Side-chain preferences of a nanobody against an NYN domain protein

The site on this NYN domain-containing protein, from a candidate division WOR-3 bacterium, is largely helical and mixes hydrophobic side chains with charges of both signs. A nanobody must cover the former without leaving the latter buried and unpaired. All structures, and every gain, loss or tie described here, are computed rather than measured.

Target sequence: MYLIDGYNLLYQFEKDLKKEEINEKRERLISLLKDYCEKRKKKGWIFFDVKSIPLALLPQKIQKSEYLKISYTKDADLAIINLLENTKDITKYTVISSDRKICDYAQRRGFKVLNSQKFKNLLIDFLKGISKIE

Starting nanobody: QVQLVESGGGLVQAGGTLKLSCAASGSLFPFRITAWYRQAPGKQRELVASIILNIGIEYADSVKGRFTISKDNAENTLYLRMNSLKPEDTAVYYCKAFRRENGKFINYWGQGTQVTVSS

Predicted structure:
């Protein structure tokens, strides 16, 4: 299962993300990830911090599809670290982040880590691949 | 259903400039990929330039530095500015837009616009 640092990945796509754009851009990324996880037959769990989201635009606390779970939490880093702490099976999770704290912790514990820039490139390659279906 | 209509093709001398437009009947924002393709007589259709989401711009090697892809979401239009045109750029140019729609992945294609570059 992928454990995904949500805004860390989103900022790979959106260098200067404005507050009024955040919900639309986040939902577009979620839609892309749903398709990626479904086609790859690999489950994902993405975490977003709620600190910068206006209350009127705050989505449901937890959303899920067959292949993707979305959580909105006070501290996405802590939520991911707690999941890694609660298992001894280092094959259970692959961590998607470029945050040094999360990546260093996961690597020291023996979990697979893929940085957000590399994962962004995999998503771009995925889109190029599926768009060739005529 | 979205319709794509190309315009701006024509006859131009080598070294000349053209700007192609692809007008969409709806918003381009939901499209994950918007692109220009071309097909010369007797050849396969080839990618010229693409915009992937808002961040991935790619060009065929043969057009790098000469062509510029852009889009205007307010006008629902995709553009291709072609500078330093060569006879080998002669082709029908097609607009493409790709998205997920009703659980399916769909490519929309325009009808094409002829570009002819004379010596």
């Amino acid at each position: 299962m992928y454990l995904i640092d949500g805004y860390n990945l989103l900022y790979q796509f959106e260098k200067d993300l404005k507050k009024e754009e955040i919900n639309e851009k986040r939902e577009r990324l979620i839609s892309l990830l749903k398709d990626y996880c479904e086609k790859r037959k690999k489950k994902g769990w993405i975490f977003f911090d709620v600190k910068s989201i206006p209350l009127a635009l705050l989505p449901q606390k937890i959303q899920k599809s067959e292949y993707l779970k979305i959580s909105y939490t006070k501290d996405a880093d802590l939520a991911i670290i707690n999941l890694l702490e609660n298992t001894k099976d280092i094959t259970k999770y692959t961590v998607i982040s470029s945050d040094r704290k999360i990546c260093d912790y996961a690597q020291r514990r023996g979990f697979k880590v893929l940085n957000s820039q590399k994962f962004k490139n995999l998503l771009i390659d995925f889109l190029k691949g599926i768009s060739k279906i005529e | 259903q979205v319709q794509l209509v190309e315009s701006g093709g024509g006859l131009v001398q080598a070294g000349g400039t053209l700007k192609l437009s692809c007008a969409a009947s709806g918003s381009l924002f939901p499209f994950r990929i918007t692109a220009w393709y071309r097909q010369a007589p007797g050849k396969q259709r080839e990618l010229v330039a693409s915009i992937i989401l808002n961040i991935g711009i790619e060009y065929a090697d043969s057009v790098k530095g000469r062509f510029t892809i852009s889009k205007d979401n307010a006008e629902n239009t995709l553009y291709l500015r072609m500078n330093s045109l060569k006879p080998e750029d002669t082709a029908v140019y097609y607009c493409k837009a790709f998205r997920r729609e009703n659980g399916k992945f769909i490519n929309y294609w325009g009808q094409g616009t002829q570009v002819t570059v004379s010596s």

Numbering is sequential along each chain. Each mutant is built on and compared with the baseline, the best design so far.

I55L+R100W+F105E is far inferior by the score and has no reliable pose. In the baseline, binder Ile55 rests against target Phe13 and Lys120, while binder Arg100 and Phe105 both meet target Asp35. Removing the arginine's salt bridge and placing a glutamate near that aspartate plausibly causes repulsion, although no mutation is isolated.

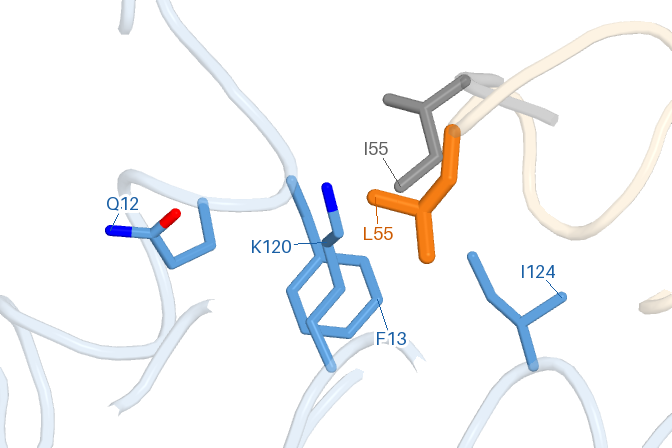
I55L, overlaid on the earlier pose, near target Phe13 and Lys120, with the old side chain gray, the new one orange and target residues blue. Throughout, dashed lines are the polar contacts of just the one model drawn; the text counts only contacts that most of the models share.

F29Q+I55L leaves predicted binding about unchanged and is not kept. In CDR1, Gln29 replaces packing against target Glu24 and Arg28 with hydrogen bonds to Arg28. In CDR2, Leu55 retains target Phe13 and trades Lys120 for Glu14. Leucine here thus seems an unlikely sole cause of the previous result.

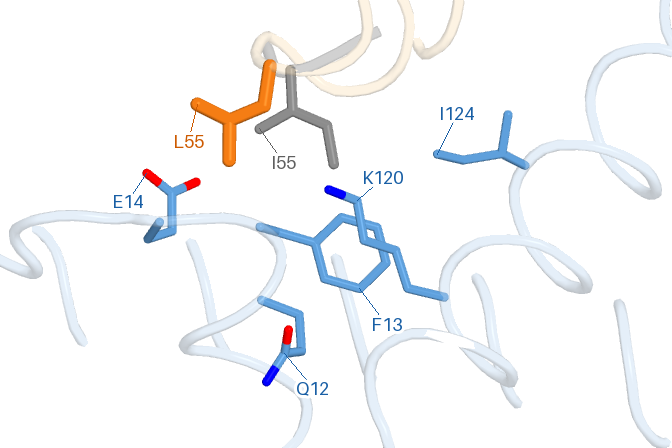
I55L near target Phe13, Glu14 and Lys120.

F98L is predicted to impair binding. The smaller CDR3 side chain still touches target Ile130 and Ser131, perhaps covering them less fully. Binder Phe29 also loses its packing, and new contacts elsewhere apparently do not compensate.

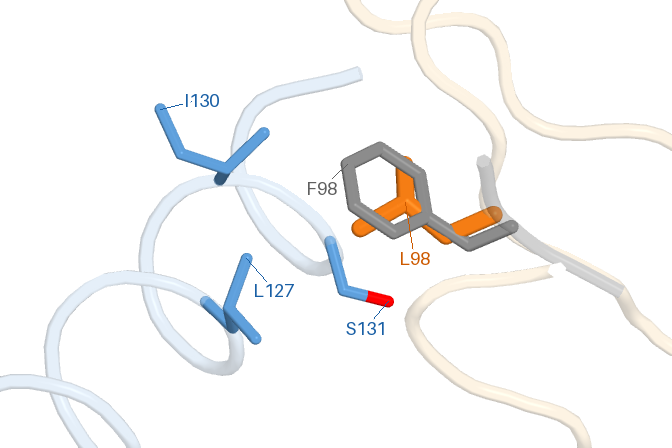
F98L beside target Leu127, Ile130 and Ser131.

F29S+I52F+E101K is more likely to bind, by the model, and becomes the baseline. Binder Ser29 hydrogen-bonds to target Glu24 and, through backbone, to Arg28. Binder Phe52 presents a broader face to the same target Ile124, Leu127 and Lys128 that isoleucine touched. Position 101 makes no steady contact before or after. This mutant alone cannot apportion the gain.

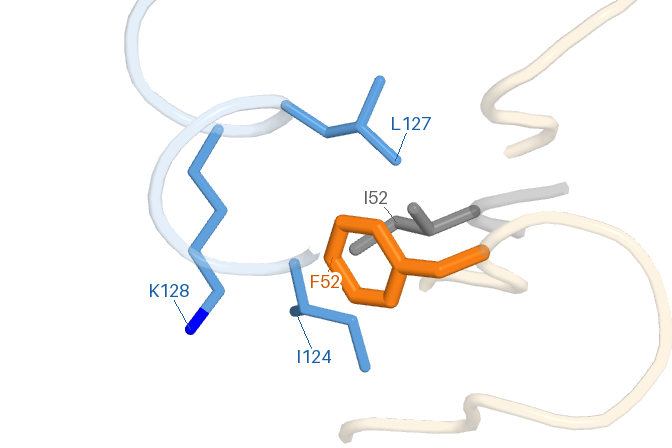
I52F against target Ile124, Leu127 and Lys128.

F105Y is inferior by the score. The CDR3 ring keeps its packing on target Asp35, Lys39 and Ile130 and adds a hydrogen bond to Asp35, so the contacts do not explain the decline.

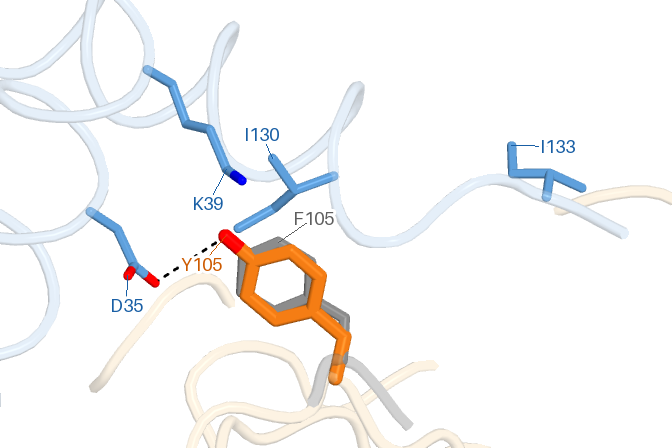
F105Y among target Asp35, Lys39, Ile130 and Ile133.

With I33M+N54Y+E58Y, the model finds binding much less likely and settles on no dependable pose. Baseline Ile33 packs against target Leu127, Asn54 hydrogen-bonds to target Glu14, and Glu58 pairs with target Lys128. Crowding by the tyrosines or loss of the salt bridge could be responsible.

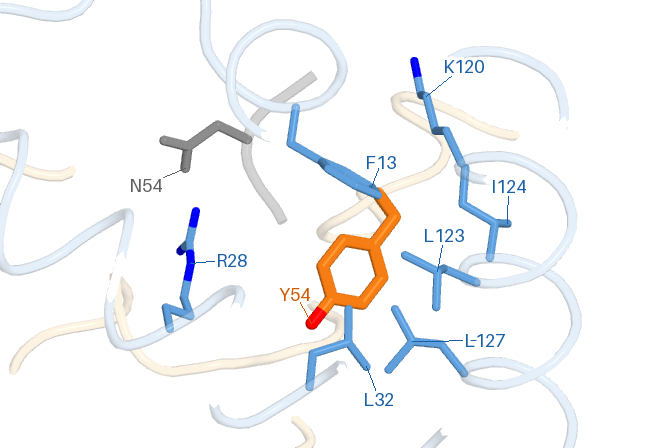
N54Y, overlaid on the earlier pose, near target Phe13, Arg28, Leu32 and Leu127.

G56V+F105Y is predicted to improve binding, and both mutations are carried forward. Where glycine made no steady contact, binder Val56 packs against target Phe13 and Ile124. Binder Tyr105 again hydrogen-bonds to target Asp35 and now also reaches Ile133. Since F105Y alone was unfavorable on the same baseline, the gain probably depends on valine covering hydrophobic surface.

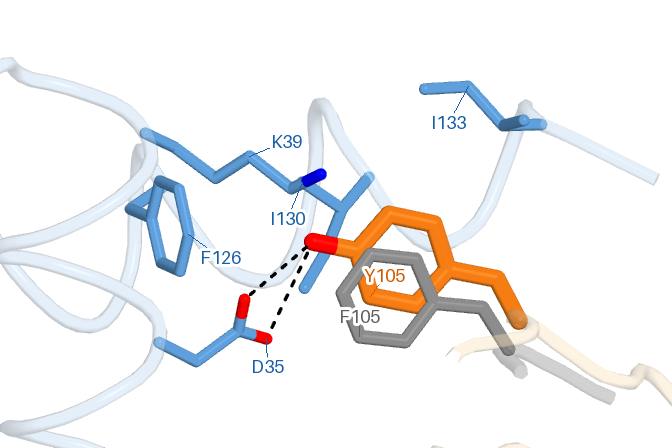
F105Y near target Asp35, Lys39, Ile130 and Ile133.

N107S is predicted to impair binding severely. Binder Asn107 hydrogen-bonds to the backbone of target Ser131, whereas serine, probably too short, makes no steady contact. Packing by binder Asn54 and Val56 also diminishes, suggesting that this CDR3 bond helps position the whole nanobody.

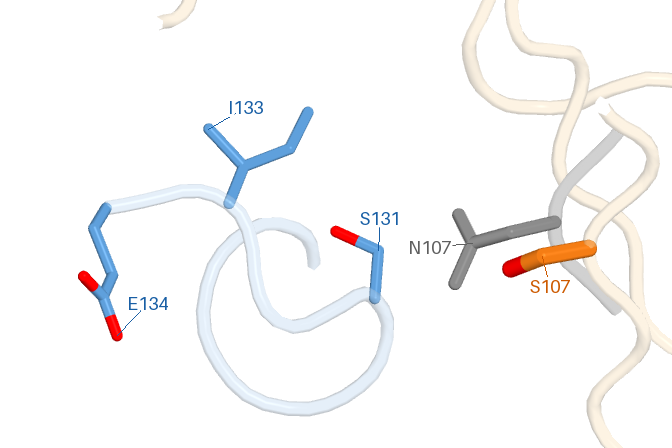
N107S near target Ser131, Ile133 and Glu134.

R32M+L53S is about level by the score, so the baseline stands. Binder Met32 gives up the salt bridge to target Asp35 but touches Arg28 and Leu127. Binder Ser53 exchanges packing on target Phe13 and Arg28 for hydrogen bonds to Glu14 and Arg28. These bonds, with new ones from CDR1 to target Lys25 and Arg28, may offset the losses.

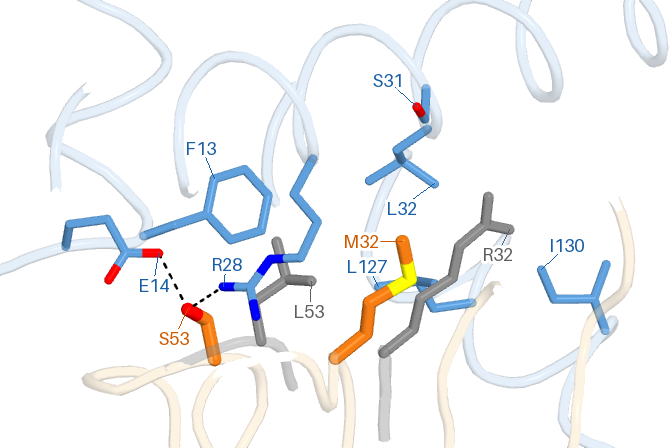
R32M and L53S near target Phe13, Glu14, Arg28 and Leu127.

F52E+L53F+Y105I is much less likely to bind, by the model, and yields no trustworthy pose. It puts a charge where binder Phe52 covered target Ile124 and Leu127, enlarges the residue facing target Phe13, and removes the hydroxyl that met target Asp35. Burying glutamate is a plausible cost, but the effects cannot be separated.

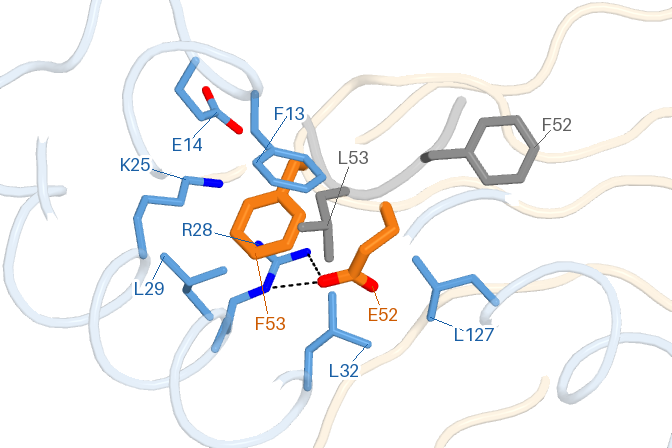
L53F and F52E, with target Phe13, Arg28, Leu32 and Leu127.

I55H+N107G also ranks far inferior by the score, with its pose unresolved. A polar ring replaces the isoleucine lying along target Gln12 to Lys15, and glycine removes the side chain that bonded to target Ser131. Given N107S, the latter loss may suffice, leaving histidine's effect unknown.

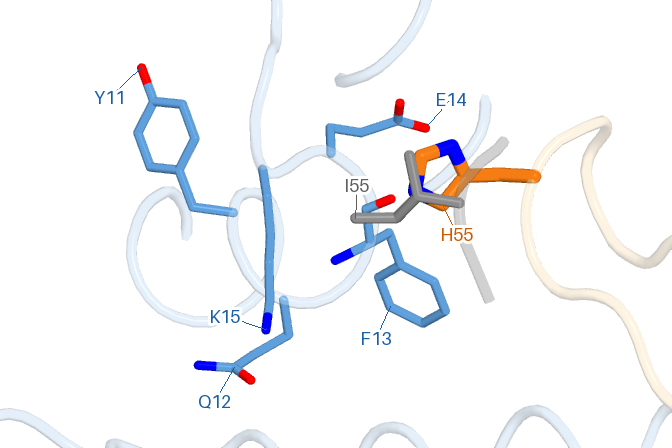
I55H beside target Gln12, Phe13, Glu14 and Lys15.

F52I, a reversion, is predicted to impair binding. Isoleucine keeps target Ile124 and Lys128 but loses Leu127, which binder Leu53 picks up. Hydrogen bonds from binder Ser29 and Asn54 also disappear. This single change supports a contribution from the aromatic ring to the earlier triple mutant's gain.

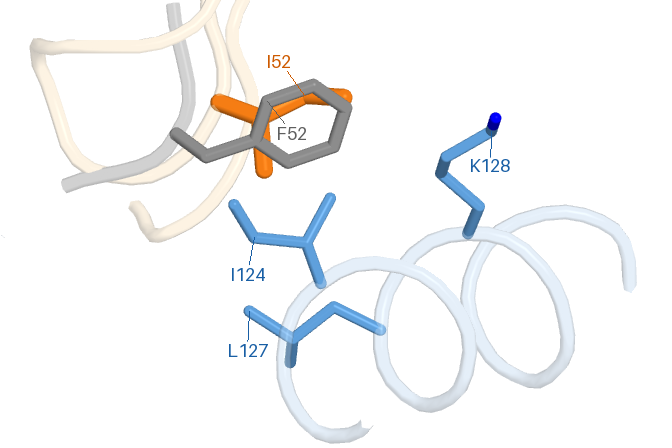
F52I against target Ile124, Leu127 and Lys128.

I55M is superior by the score and becomes the baseline. Methionine retains target Phe13 and Glu14 and exchanges Gln12 and Lys15 for Leu10 and Lys25, while binder Leu53 gains target Leu32 and Leu127. The longer, flexible chain seems to allow better hydrophobic packing, outweighing lost hydrogen bonds to target Glu14 and Glu24.

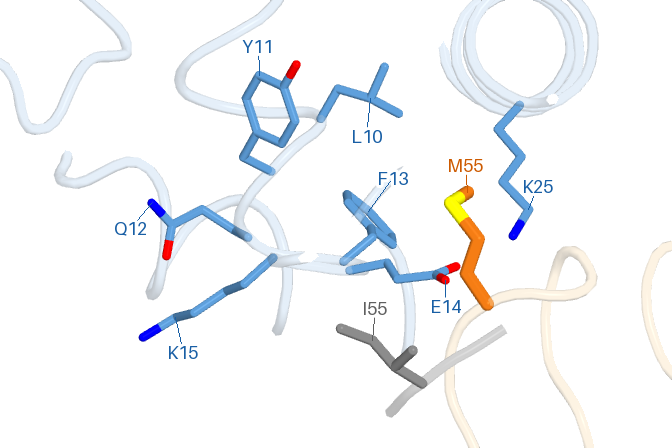
I55M among target Leu10, Phe13, Glu14 and Lys25.

I33Y makes binding less likely, by the model. Binder Ile33 packs against target Leu127, whereas tyrosine only grazes target Ser31's distant namesake on the facing helix, Ser131. The larger ring presumably cannot occupy the isoleucine's place.

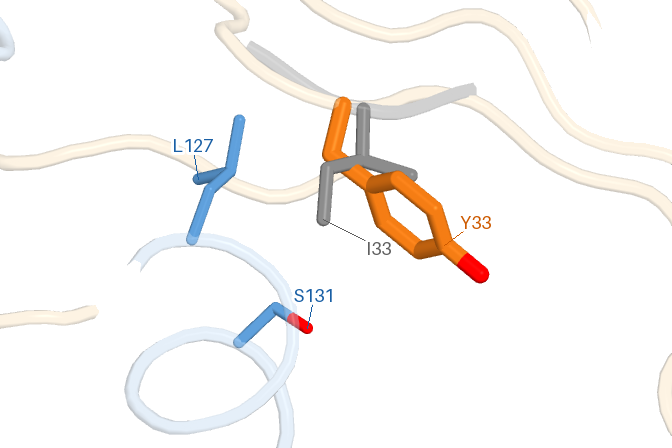
I33Y near target Leu127 and Ser131.

For L53D+Y105S, the predicted impairment is large. Binder Asp53 forms a salt bridge with target Arg28 but abandons Phe13, Leu32 and Leu127. Binder Ser105 makes a backbone hydrogen bond to target Glu134 in place of the tyrosine's contacts with Asp35, Lys39 and Ile130, and binder Met55 loses some packing. The new polar contacts appear too little to repay the combined loss of hydrophobic cover.

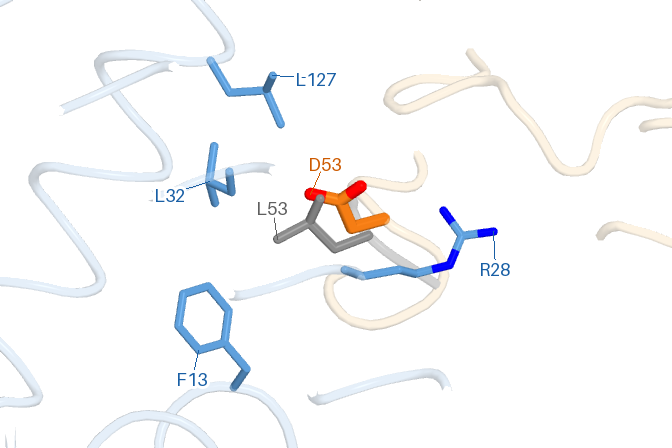
L53D near target Phe13, Arg28, Leu32 and Leu127.

The best design overall carries F29S+I52F+I55M+G56V+E101K+F105Y. It is far superior to the start by the score, and its interface is predicted with confidence.

Final nanobody: QVQLVESGGGLVQAGGTLKLSCAASGSLSPFRITAWYRQAPGKQRELVASIFLNMVIEYADSVKGRFTISKDNAENTLYLRMNSLKPEDTAVYYCKAFRRKNGKYINYWGQGTQVTVSS

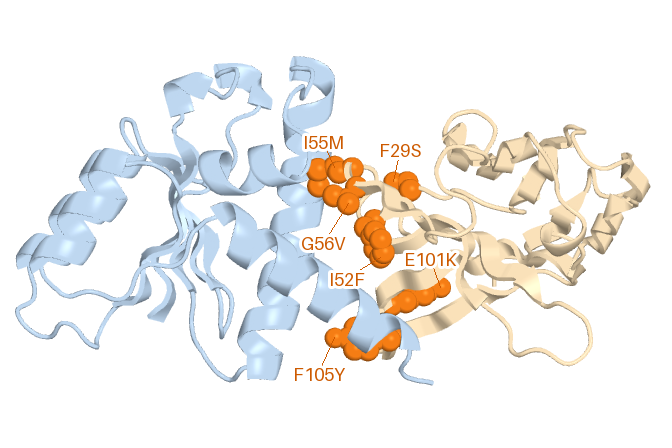
The final complex, with the target pale blue, the binder pale orange and side chains that differ from the start as orange spheres.

The predictions favor hydrophobic cover of target Leu10, Phe13, Ile124, Leu127 and Ile130. On the binder, this means phenylalanine at 52 and 98, methionine at 55, valine at 56 and a compact aliphatic residue at 33. Leu53 contributes packing, although serine is tolerated alongside R32M, and either aromatic residue tried at 105 supports the interface, with tyrosine retained only alongside Val56.

Among polar contacts, the clearest preference is for binder Asn107, which reaches the backbone of target Ser131. The best design also pairs binder Arg32 and Arg100 with target Asp35 and binder Glu58 with target Lys128, though none is tested alone. The predictions disfavor shortening residue 107, shrinking 52 or 98, and placing tyrosine at 33. On the weaker evidence of combined mutations, they also disfavor acidic side chains at 52, 53 and 105.